# Shaping a nanobody against a heavy metal transport protein

The surface this nanobody covers is a patchwork of exposed loop backbone, acidic side chains and a small hydrophobic area beside a helix. It belongs to a heavy metal transport/detoxification protein from Ectothiorhodospiraceae, and the sequence here may be just one domain of it.

Target: METVRIRIEGMSCAHCEASVREALESLPGVERVVSVSAEDDEAAVEGRPDPAMVAQRLEELGFTGMVTDD

Starting nanobody: QVQLQESGGGLVQAGGSLRLTCALSERISDKYSLGWFRQPPGKEREFVASLSLRRGRTHYTDSVKGRFTISRDNAENTLYLQMNSLKTEDTAVYYCAAGGGAAGLIEAYVEYWGQGTQVTVSS

All structures and binding outcomes here are computed, not measured. Numbering runs sequentially along each chain, without an antibody scheme. Each step is compared with the baseline, the best design so far.

At the start, the binder's CDR1 loop rests on target S12, and its CDR2 arginines pair with target E9 and D41. CDR3 follows the target's loops around G10 and G62.

## CDR1 and the acidic patch

Step 1. Should we expect K31R, Y32M, A102T and A108R to boost binding?

Prediction: No, expect a decline. In the baseline, binder K31 and Y32 lie against target S12, while binder A102 nestles against target E9, F63 and T64. The variant cannot be placed reliably, so its contacts offer no explanation.

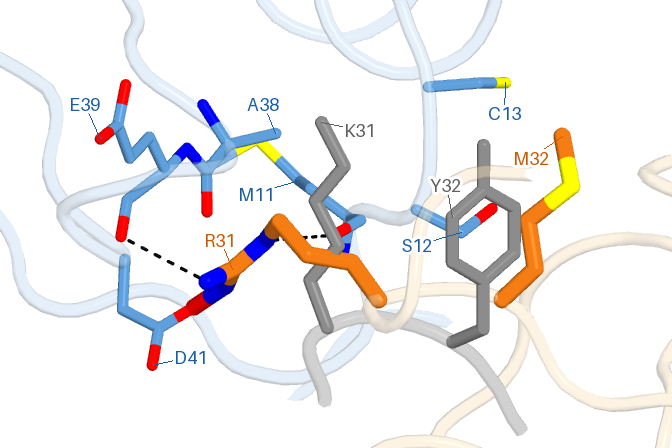
K31R and Y32M near target S12, A38 and E39, with old side chains gray, new ones orange and target residues blue. Dashes in these pictures mark polar contacts in a single prediction; the discussion ignores those that don't recur across predictions.

Step 2. Can the K31Y, R57I, G100F, I106T variant out-bind the baseline?

Prediction: No, it falls short. Binder K31 and R57 give up the charges that pair with target E39 and E9, and phenylalanine may crowd the spot where binder G100 hydrogen-bonds to target S12. The new arrangement is uncertain.

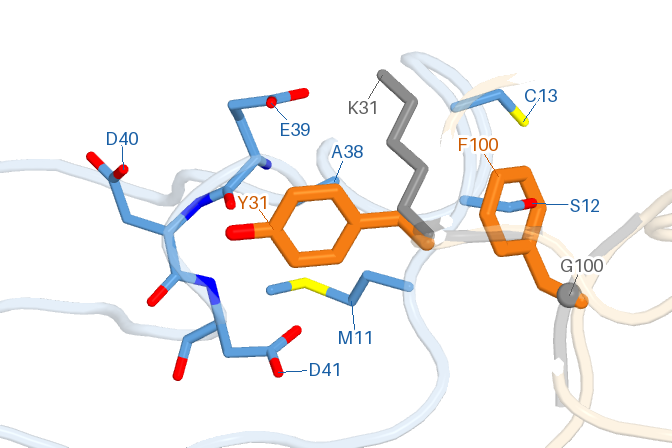
K31Y and G100F, overlaid on the baseline pose, near target S12 and E39.

Step 3. What would we expect Y32W, A102D and E111Q to do to binding?

Prediction: Probably weaken it. No dependable pose emerges, but aspartate at binder position 102 would put a negative charge near target E9. Tryptophan also adds bulk beside target S12, while binder E111 only grazes target C13 beforehand.

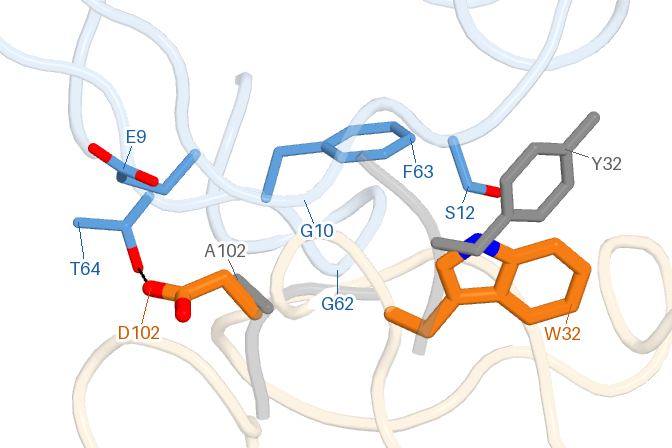
A102D and Y32W with target E9, S12 and F63.

Step 4. Are Y32W, R54A and A102S likely to boost binding?

Prediction: No, a decline is likely. Binder R54 makes a salt bridge with target D41 and a hydrogen bond to the backbone of target E39, and alanine's side chain can do neither. With the variant's placement unresolved, the other substitutions remain suspects too.

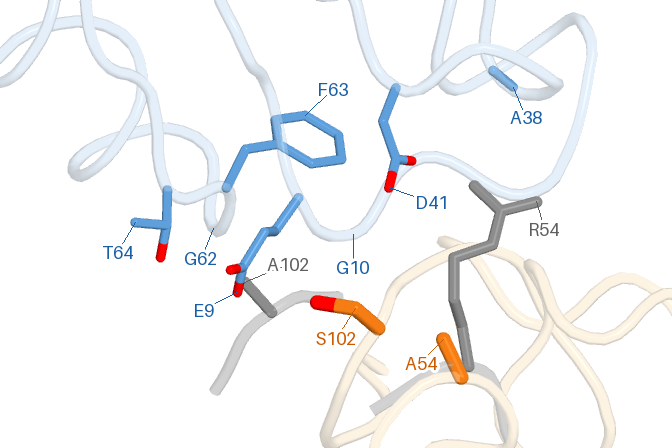
A102S and R54A, overlaid on the baseline pose, near target D41, G62 and F63.

Step 5. Can K31H, R57I and I106T together beat the baseline?

Prediction: No, they fall short. The charges facing target E39 and E9 largely disappear, and a polar threonine replaces the isoleucine resting on target G62. Where this variant sits is unclear.

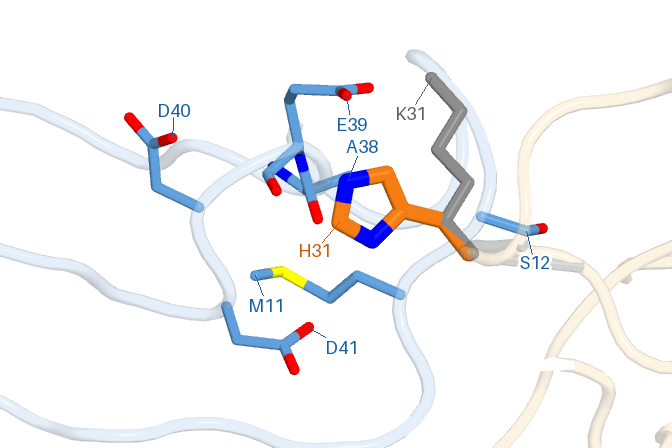
K31H, overlaid on the baseline pose, beside target S12, A38 and E39.

## CDR3 and the surface around target F63

Step 6. What should K31R, R57I and Y109F do to binding, if anything?

Prediction: Probably strengthen it. Binder Y109 leans on target H15, C16 and F63 and hydrogen-bonds to the backbone of target L61. Phenylalanine loses that bond and settles against target C16, S19 and F63, a largely nonpolar spot that may suit a plain ring.

Binder R31 keeps the hydrogen bond to the backbone of target S12 but trades the salt bridge with target E39 for packing. Binder I57 lets go of target E9, so neither salt bridge seems essential. No single substitution can take the credit, and all three carry forward.

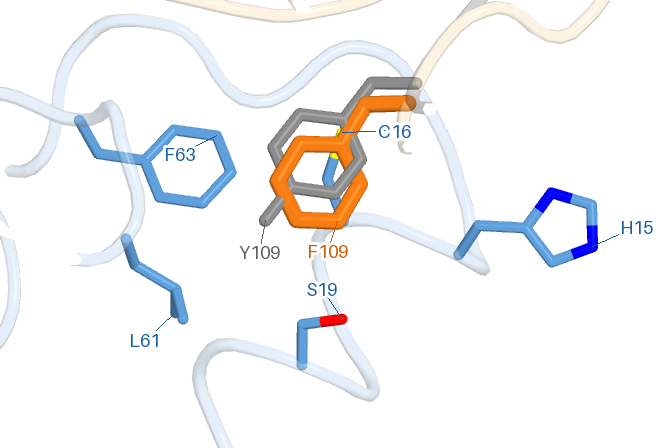
Y109F among target H15, C16, S19, L61 and F63.

Step 7. Should we expect a boost from A102F, A103P and I106V?

Prediction: Yes, a large one. In this baseline, binder A102 touches target F63 and shares a backbone hydrogen bond with target G62. Phenylalanine keeps that bond, lies against target E9 and T64, and adds hydrogen bonding from its own backbone to T64.

Binder P103 only brushes the target, though proline may stiffen the loop, and V106 preserves the contact with target G62. Elsewhere, binder R54 gains packing against target D41. Better backbone pairing plausibly contributes to the gain, and the whole trio joins the baseline.

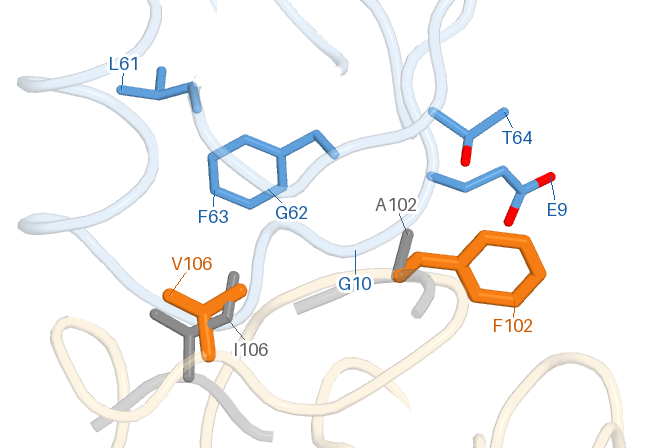
A102F and I106V with target E9, G62 and T64.

## Around target S12 and E9

Step 8. Can the R31H, R55Y, A108I variant out-bind the baseline?

Prediction: No, it falls far short. In the baseline, binder R31 holds the backbone of target S12, binder R55 forms a salt bridge with target E9, and binder A108 has no lasting contact. Both arginines go, but without a trustworthy pose the cause stays open.

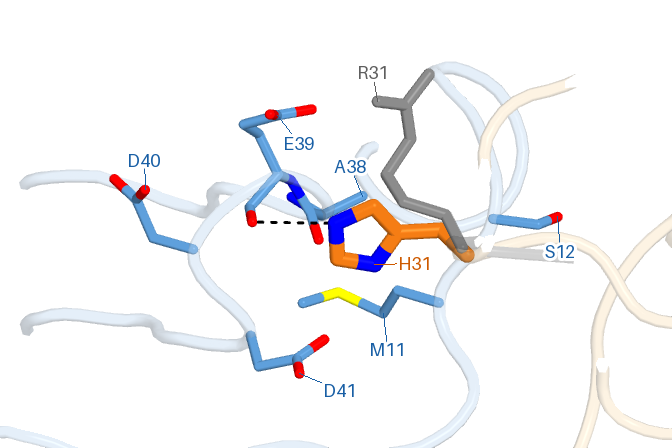
R31H near target S12, A38 and D41.

Step 9. How would we expect R55H, G100M and G101K to affect binding?

Prediction: Probably weaken it sharply. Binder G100 and G101 hydrogen-bond through their backbones to target S12 and G10. Long side chains could obstruct that close approach, and histidine is unlikely to keep the salt bridge to target E9. The variant's own contacts are uncertain.

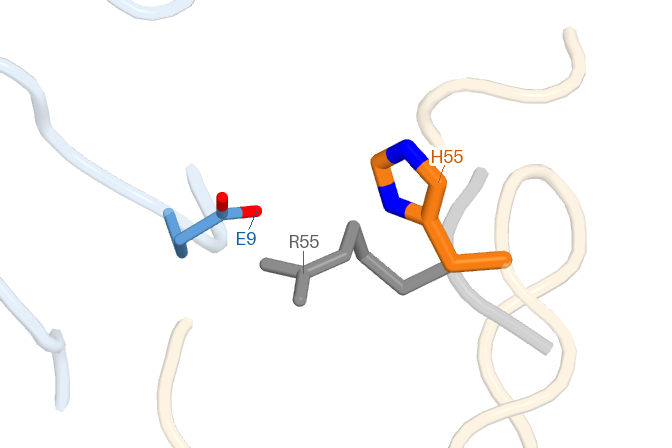
R55H, overlaid on the baseline pose, beside target E9.

Step 10. Should R31H, I57S and A108I improve binding?

Prediction: No, expect a steep decline. Binder I57 and A108 make no steady contact, which casts suspicion on losing R31's hold on target S12 and A38. There is no reliable pose to check this against.

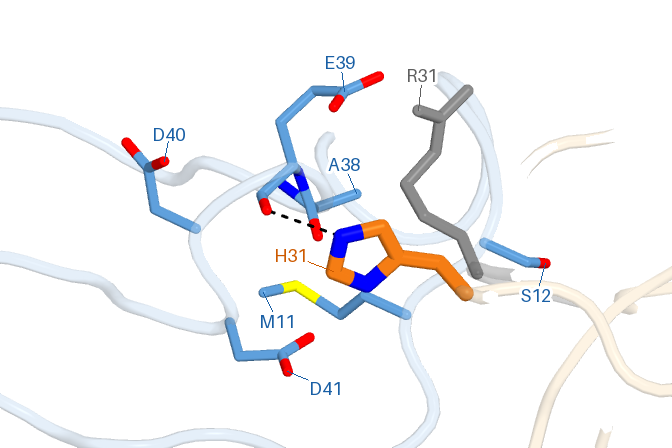
R31H with target S12, A38 and E39.

Step 11. Can a variant with R31H, Y32F, F102G and V106T bind more tightly?

Prediction: No, it trails far behind. Glycine removes the ring lying on target E9 and T64 and may loosen CDR3. The side chains facing target S12 and G62 change too, and no convincing fit emerges.

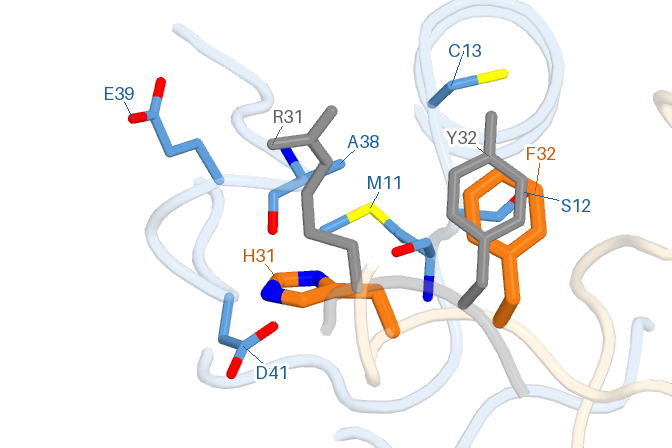
R31H and Y32F near target S12, C13 and A38.

Step 12. What are R31Q, G99Y and E111L likely to do to binding?

Prediction: Probably weaken it greatly. Binder G99 and E111 only skim target S12 and C13, but tyrosine may not fit where glycine does. Glutamine may also miss the contacts of binder R31. The variant's position is too uncertain to tell.

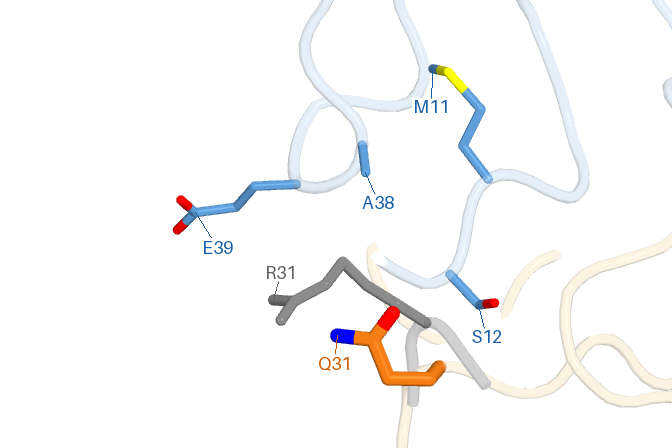
R31Q beside target S12, A38 and E39.

Step 13. Should we expect R31H, R55Y, G104T and A108I to boost binding?

Prediction: Yes, a boost is likely. Binder H31 leaves target S12, rests on E39 and hydrogen-bonds to D41 and the backbone of A38. Binder Y55 stays against target E9, with a hydrogen bond replacing the salt bridge, and the backbone of binder I108 bonds to target H15. Binder R54 gains a salt bridge with target E9, although it loses packing on D41 and nears the like-charged R7.

Only G104T separates this variant from step 8, so it makes the difference in this combination. Its contacts do not explain why: binder G104 hardly reaches target G62, and T104 has no steady partner. An effect on loop shape is one possibility. All four substitutions carry forward.

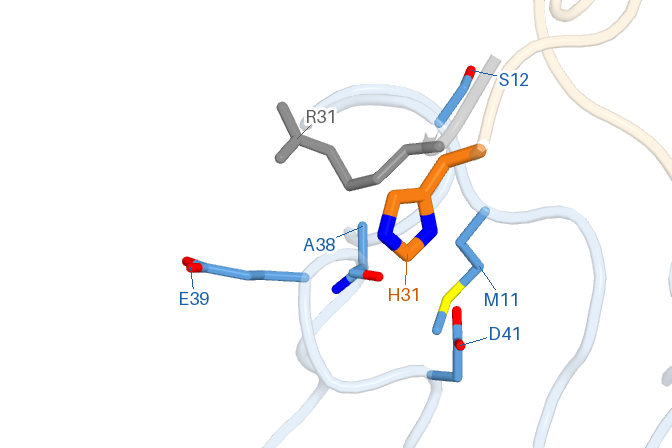
R31H with target A38, E39 and D41.

## The rings of CDR1 and CDR3

Step 14. Can the H31N, Y32L, G100L variant out-bind this baseline?

Prediction: No, it falls well short. The substitutions alter binder H31, which bonds to target A38 and D41, along with binder Y32 and G100, which hold target S12. Crowding at position 100 is plausible, though the pose is unresolved.

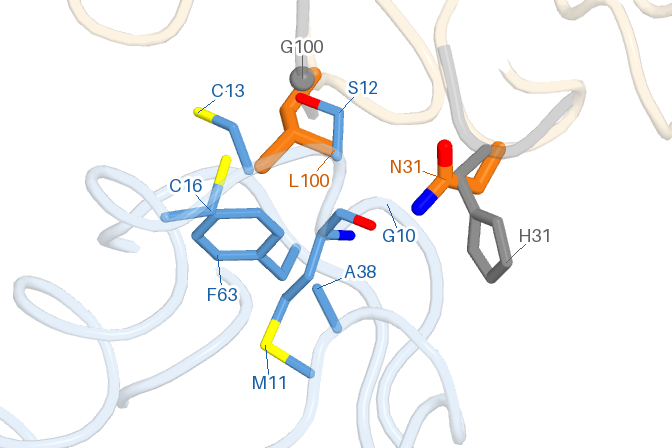
H31N and G100L, overlaid on the baseline pose, near target S12, C13 and A38.

Step 15. What effect should Y32H, F102L and I108L have on binding?

Prediction: Probably a severe weakening. Leucine may not reproduce the flat face that binder F102 offers target E9 and T64. The binder's contacts with target S12 and H15 are also at stake, and no firm placement separates these possibilities.

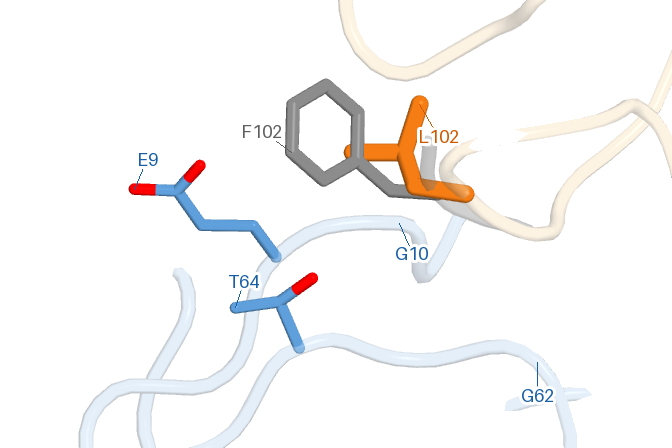
F102L beside target E9, G62 and T64.

Step 16. Are Y32D, F102V, I108H and F109M likely to boost binding?

Prediction: No, expect a large drop. The binder loses the rings that meet target S12, T64 and F63, and the residue bonded to target H15 changes. Lost aromatic packing is a reasonable guess, but the variant cannot be positioned with confidence.

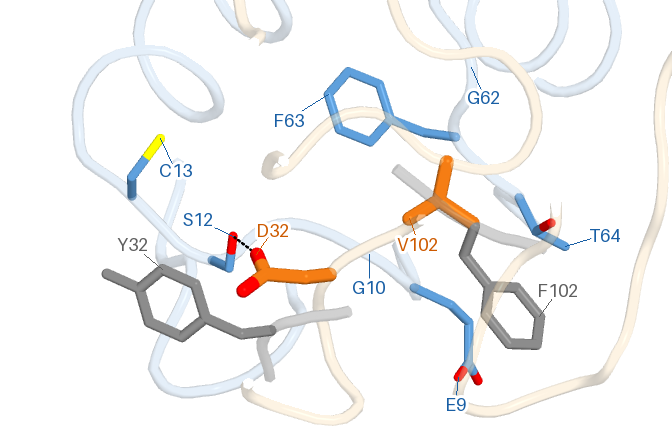
F102V and Y32D with target E9, S12 and T64.

## The whole interface

The best design comes from step 13. Relative to the start, it carries K31H, R55Y, R57I, A102F, A103P, G104T, I106V, A108I and Y109F. It is predicted to bind far better, with moderate confidence in the modelled interface.

Final nanobody: QVQLQESGGGLVQAGGSLRLTCALSERISDHYSLGWFRQPPGKEREFVASLSLRYGITHYTDSVKGRFTISRDNAENTLYLQMNSLKTEDTAVYYCAAGGGFPTLVEIFVEYWGQGTQVTVSS

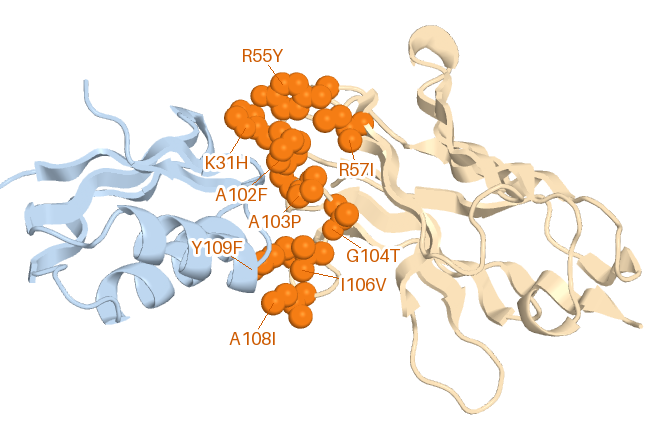
The final complex, with the target pale blue, the binder pale orange and side chains that differ from the start as orange spheres.

The predictions favor a CDR3 that hydrogen-bonds to the target through its backbone, with glycines at binder positions 100 and 101 and phenylalanine at 102 against target E9 and T64. They also favor a nonpolar residue at 106 on target G62, and phenylalanine at 109 beside target C16 and F63.

Facing the acidic patch, they favor binder R54 for charge pairing, with hydrogen-bonding side chains at 31 and 55. The binder combination of H31, Y55 and I108 comes out ahead only with T104 alongside it.

They argue against replacing binder Y32 on target S12, adding bulk at binder positions 99 to 101, shrinking F102 or putting threonine at 106. Each of those substitutions appears only alongside others, so these cautions are patterns across variants, with no single cause established.